Minibinder variants against a HicB-like antitoxin domain-containing protein

Target sequence: MRKVIQFSIYKGDLYYVAEGINIPVVTQGKTLDELINNLKEALQLFLEDEDLSKYDIQTNPAIIANIELNNLIYA

Starting binder sequence: SLSLYDIFVKDKLTEKQIEALEEFVEEFEDADAEELYTDEELKRIPEGHALVAILPEGVAFPIPLPKTMTAEDVRKEMVARAKYLIEKAKQ

Every structure and binding outcome here is a prediction from modeling, not a measurement.

1. Does Ile45Val + Leu51Val lose or gain predicted affinity relative to the parent sequence, meaning the best binder so far? Neither, so the starting binder stays. In a binder loop, Val45 rests against target Asn66 as isoleucine did. In the first strand, Val51 only grazes target Ile64 and Asn66, where leucine was well seated. Slightly smaller hydrophobic side chains seem acceptable at both sites.

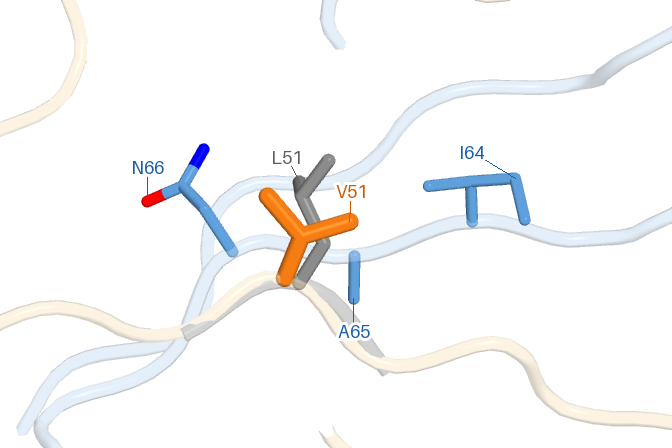
Leu51Val beside target Ile64, Ala65 and Asn66, with the old side chain gray, the new one orange and target residues blue. Each close-up shows one of several predicted models, with close polar atoms joined by dashes; some don't hold up in repeat predictions, and the text doesn't count them.

2. Is Phe8Pro + Tyr37His harmful or helpful to the modeled complex? Neither; it is roughly neutral and is not kept. Binder loop position 8 loses its contact with target Leu72, while His37, also in a loop, holds on to target Ile64 but lets go of Gln6. The lost contacts appear dispensable.

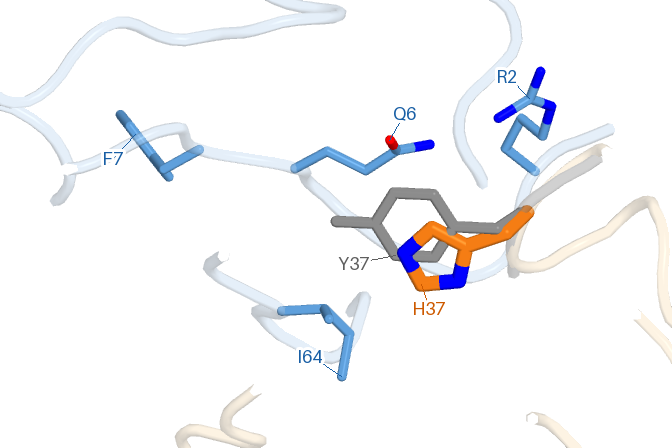
Tyr37His with target Arg2, Gln6, Phe7 and Ile64.

3. Could you say whether Leu4Val + Leu36Phe is favorable for predicted binding? Yes, favorable, and this becomes the parent sequence. Of these binder loop residues, Val4 keeps target Leu72 but no longer reaches Leu32. Phe36 retains its backbone hydrogen bonds to target Arg2 and Gln6 and adds contact with Ile64, which binder Met78 gives up. The ring may cover that hydrophobic side chain well, though this round cannot separate the two substitutions.

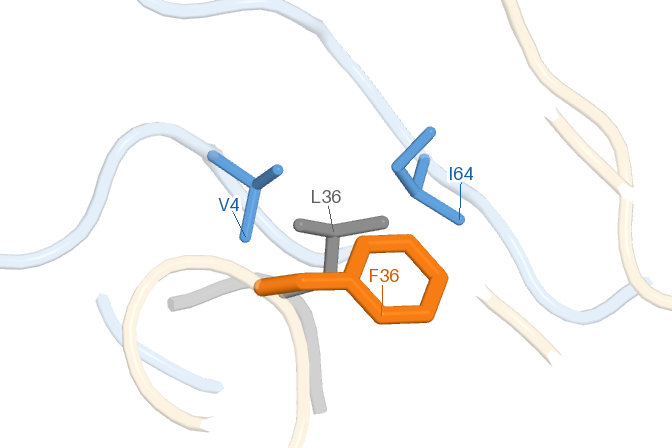
Leu36Phe with target Val4 and Ile64.

4. True or false: Ile7Met + Leu51Arg would cost the binder some predicted binding. True, a great deal, and the pair is dropped. Binder loop position 7 loses target Leu32. Arg51 hydrogen-bonds to target Asn66 but sacrifices leucine's packing against Ile64 and Asn66, and binder His49 loses its own bond to Asn66. A long, charged side chain probably fits poorly beside Ile64, although Met7 may contribute.

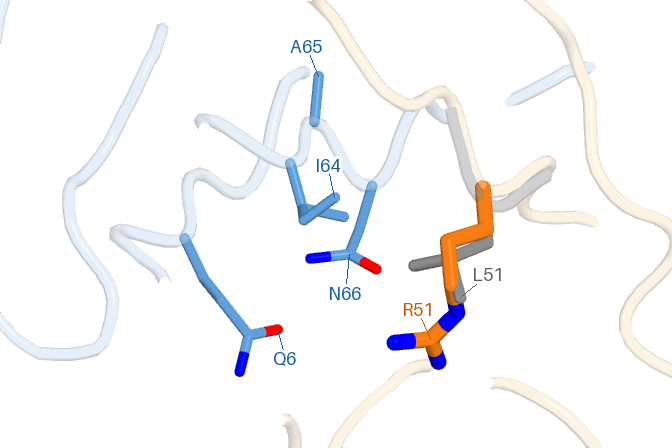
Leu51Arg with target Gln6, Ile64, Ala65 and Asn66.

5. Does Val4Pro + Glu27Gln lose or gain computed affinity? Neither, and the parent sequence stands. Binder position 4 shifts from target Leu72 to Leu32. In the binder's first helix, Gln27 gives up a salt bridge to target Lys3 and a hydrogen bond to Gln58, but bonds to the backbone of Lys3 and Asn60. The new polar contacts may offset the old.

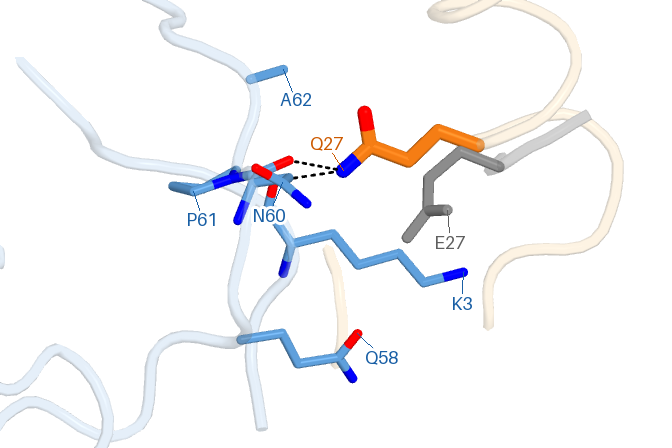
Glu27Gln with target Lys3, Gln58 and Asn60.

6. Is Ile45Tyr predicted to harm or help the complex? It is very harmful and is not kept. Binder Tyr45 still lies against target Asn66 and also reaches Ile21, but binder Val52 loses its packing with target Ile67. The bulky ring may disturb the neighboring strand pairing, so an extra contact need not be an advantage.

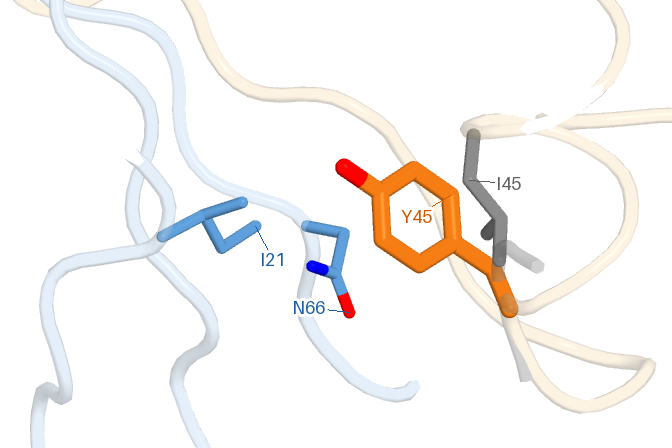
Ile45Tyr with target Ile21 and Asn66.

7. Is Ala31Lys + Ile45Gln a favorable change for modeled binding? No, unfavorable, so the parent sequence stays. Binder loop residue Ala31 sat against target Lys3; Lys31 makes no lasting contact, perhaps because like charges repel. Gln45 replaces packing against target Asn66 with a hydrogen bond. Either loss of packing could explain the decline.

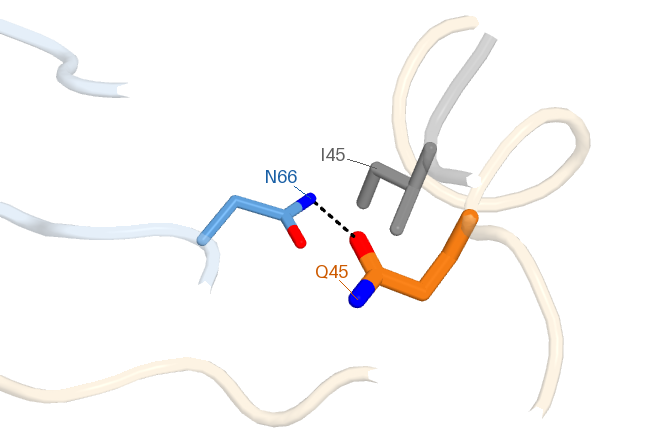
Ile45Gln with target Asn66.

8. True or false: Phe28Met + Ile54Arg would weaken predicted binding. True, severely, and neither is kept. In the binder's first helix, Met28 loses the ring's contacts with target Lys3, Val4 and Ala62, and neighboring Glu27 loses its salt bridge. In the first strand, Arg54 preserves the backbone hydrogen bond to target Ile63 but not the side-chain packing. Both sites plausibly want hydrophobic bulk of a particular shape, though their shares of the loss are unknown.

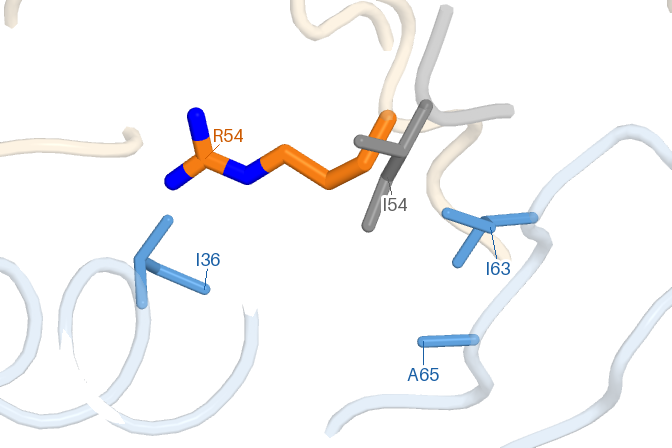
Ile54Arg with target Ile36, Ile63 and Ala65.

9. Could you tell me whether Pro62Ala loses or gains predicted affinity? It gains, and joins the parent sequence. The proline, in the binder's second strand, had no stable target contact, and alanine only brushes target Leu72, so direct contact explains little. Replacing proline restores a backbone NH and may let the strands settle better. Elsewhere, binder Ile54 now reaches target Ile36, while some other packing is lost.

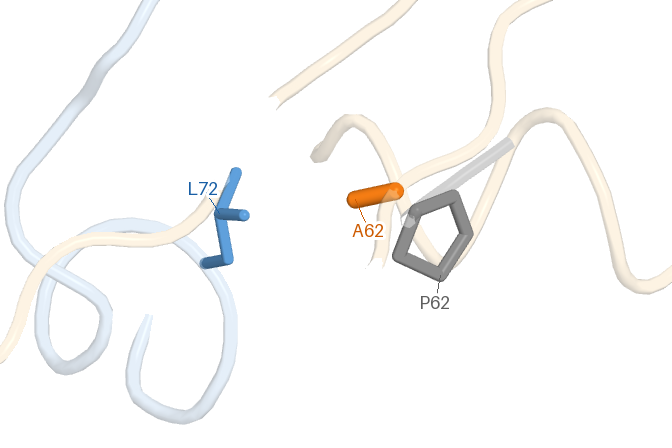
Pro62Ala with target Leu72.

10. Is Glu27Lys + Val52Leu harmful or helpful to the computed complex? Helpful, and both carry forward. Binder Lys27 forfeits the salt bridge with target Lys3 and the bond to Gln58, yet stays against Lys3, reaches Ala62 and bonds to the Asn60 backbone. Leu52, in the first strand, keeps valine's backbone pairing with target Ala65, while binder Phe24 gains target Ala62 and Ile64. Improved packing may outweigh the lost charge pair, but neither substitution can be credited alone.

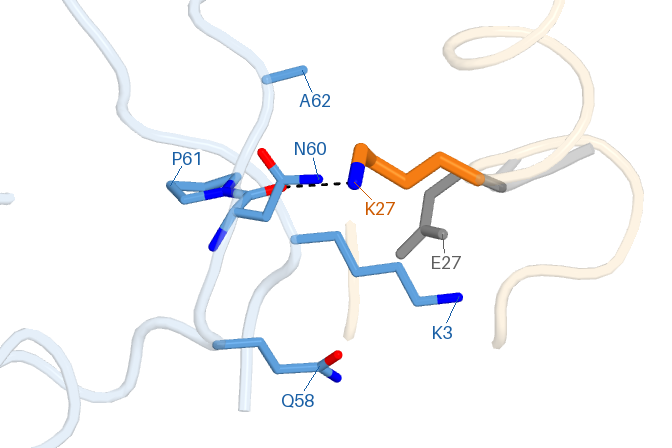
Glu27Lys with target Lys3, Gln58, Asn60 and Ala62.

11. Would Phe8Val be favorable for predicted binding? It is neutral, and is not adopted. Valine fails to reach target Leu32, where the ring lay, and binder Ile7 slips off target Leu72. These loop contacts seem to add little.

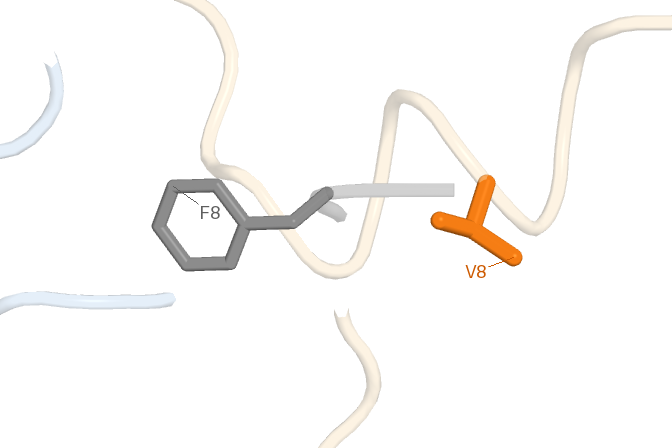
Phe8Val, with the old binder overlaid on the new pose and no target residue near enough to draw.

12. True or false: Ala53Val + Ile54Trp would cost some modeled binding. True, so the parent sequence remains. In the binder's first strand, Val53 settles against target Ile64, which alanine only skimmed, and Trp54 adds target Ala65 to its contacts with Ile36 and Ile63. However, binder Leu55 loses its backbone hydrogen bond to target Lys40, and binder Phe24 loses Ile64. The added bulk may crowd an already snug region.

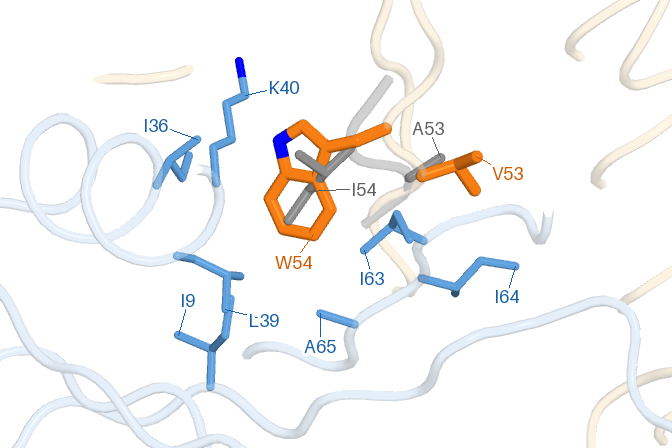
Ala53Val + Ile54Trp with target Ile36, Lys40, Ile63, Ile64 and Ala65.

13. Does Lys27Gln + Thr38Ile lose or gain expected affinity? It loses heavily and is set aside. Binder Gln27 has only faint contact with target Lys3, Asn60 and Ala62, all of which lysine engaged. Loop residue Thr38 hardly met the target; Ile38 leans on target Gln6, while binder Tyr37 loses its bond to the target Ile64 backbone. Since glutamine was tolerated in round 5, in a different parent sequence, Ile38 may share responsibility.

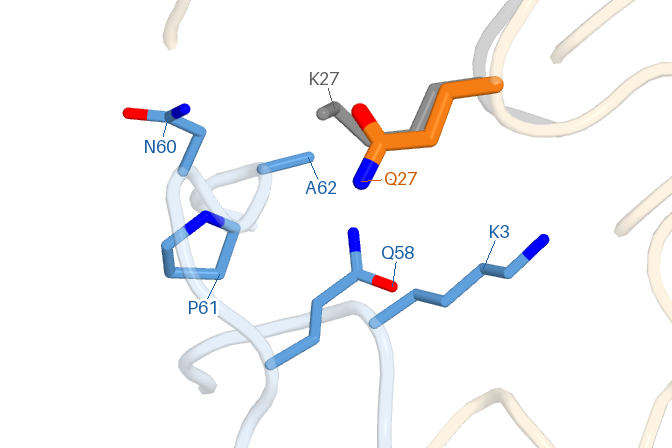
Lys27Gln with target Lys3, Gln58, Asn60 and Ala62.

14. Is Ala31Leu + Ile45Thr harmful or helpful in the model? Harmful, and the pair is dropped. Binder Leu31 meets target Lys3 more fully than alanine did, but binder Lys27 loses its backbone hydrogen bond there. Thr45 stays against target Asn66. As in round 7, the cause could be greater size at position 31, polarity at 45, or both.

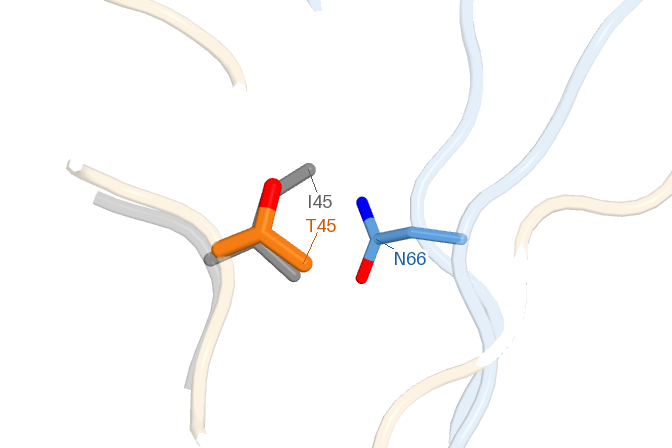
Ile45Thr with target Asn66.

15. Could you say whether Val4Ile is favorable for computed binding? It is neither favorable nor harmful, so valine stays. The binder side chain moves from target Leu69 and Ile73 to Leu32 and Ile36, apparently trading one hydrophobic patch for a comparable one.

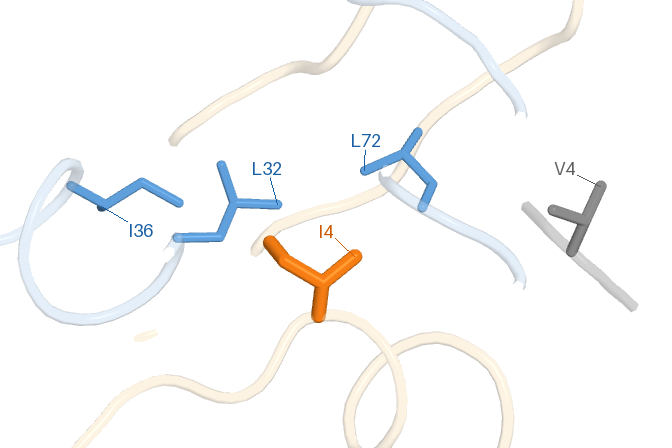
Val4Ile with target Leu32, Ile36 and Leu72, the old binder overlaid on the new pose.

16. True or false: Val4Ala + Glu34Asp would reduce predicted binding. False; it is retained, and the parent sequence is unchanged. Binder Ala4 loses target Leu69 and Ile73, while loop position 34 only skirts target Met1 and Arg2 with either acid. Neither side chain appears essential.

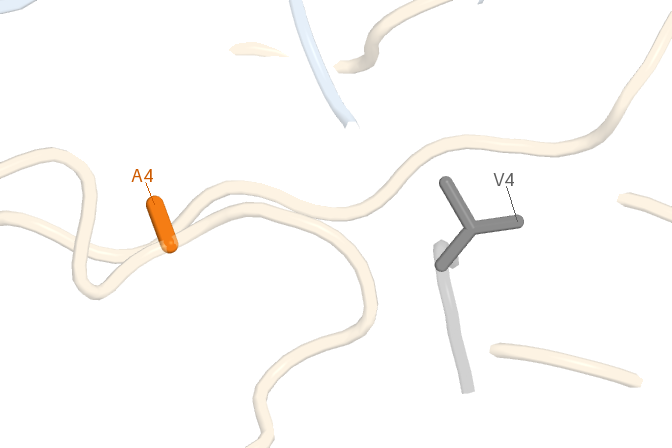
Val4Ala, with the old binder overlaid on the new pose and no target residue near enough to draw.

17. Does Ile7Ala lose or gain modeled affinity? Neither, and isoleucine stays. Binder Ala7 scarcely reaches target Leu72, where isoleucine rested, while binder Ala50 picks up target Leu69. The lost contact is probably minor or compensated.

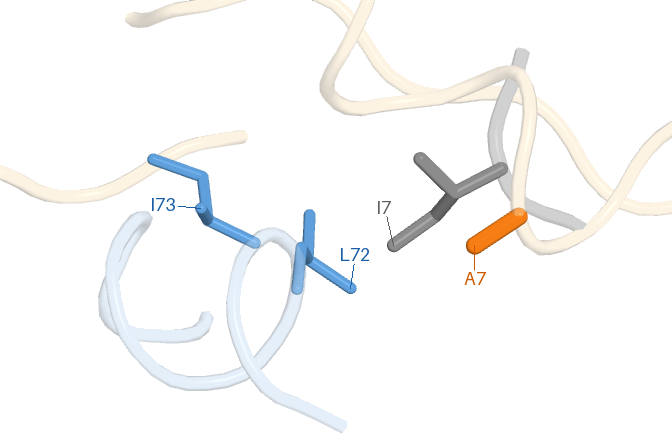
Ile7Ala with target Leu72 and Ile73.

18. Is Phe8Arg + His49Ser harmful or helpful to the predicted complex? Roughly neutral, and it is not kept. Binder Arg8 swaps contact with target Leu32 for a salt bridge to Asp33. In the first strand, Ser49 loses histidine's hydrogen bonds to target Asn66 and Ile67 and most of its packing with Ile67 and Glu68. The effects may cancel, or both may be small.

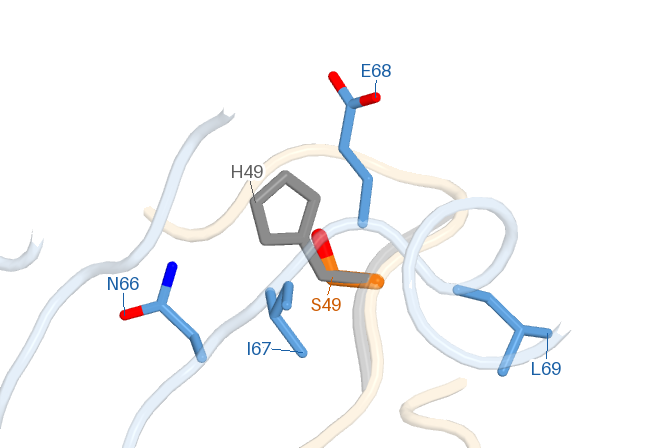
His49Ser with target Asn66, Ile67, Glu68 and Leu69.

The top-ranked variant is that of round 10, carrying Leu4Val + Glu27Lys + Leu36Phe + Val52Leu + Pro62Ala. It is predicted to bind far better than the start, and its interface is modeled with confidence.

Final binder sequence: SLSVYDIFVKDKLTEKQIEALEEFVEKFEDADAEEFYTDEELKRIPEGHALLAILPEGVAFAIPLPKTMTAEDVRKEMVARAKYLIEKAKQ

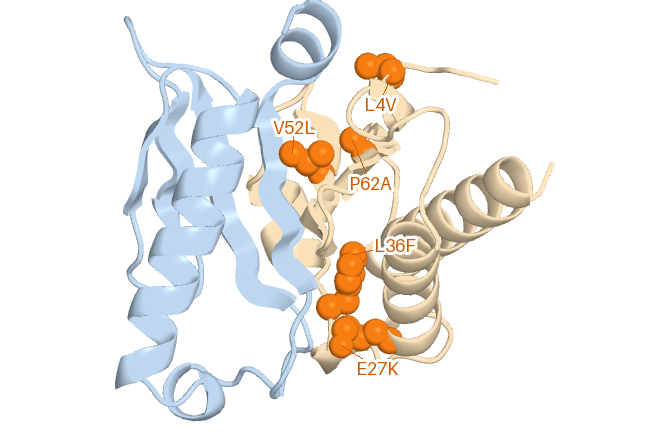
The whole final complex, with the target pale blue, the binder pale orange and side chains that differ from the start as orange spheres.

What does this target want from a binder? The predictions favor a strand paired with the target's own, with backbone hydrogen bonds from binder positions 48, 50, 52 and 54 to target Leu69, Ile67, Ala65 and Ile63. Along and near that strand, they favor medium-sized aliphatic side chains: isoleucine or valine at 45, leucine or valine at 51, leucine at 52 and isoleucine at 54. In the binder's second strand, alanine is preferred to proline at 62, the only gain traced to a single substitution.

The favored design also sets aromatic rings at binder positions 24, 28, 36 and 37 around target Lys3, Ala62 and Ile64, with Lys27 reaching the target Asn60 backbone and Glu35 and Glu41 pairing with target Lys3 and Arg2. Positions 24, 35 and 41 are never varied, so their importance is inferred from the structure alone. Binder positions 4, 7 and 8 are forgiving.

The predictions argue most directly against tyrosine at 45. With less certainty, because these substitutions come in pairs, they disfavor polar residues at 45, arginine at 51 or 54, extra bulk at 31, 53 or 54, methionine at 28, and Gln27 combined with Ile38.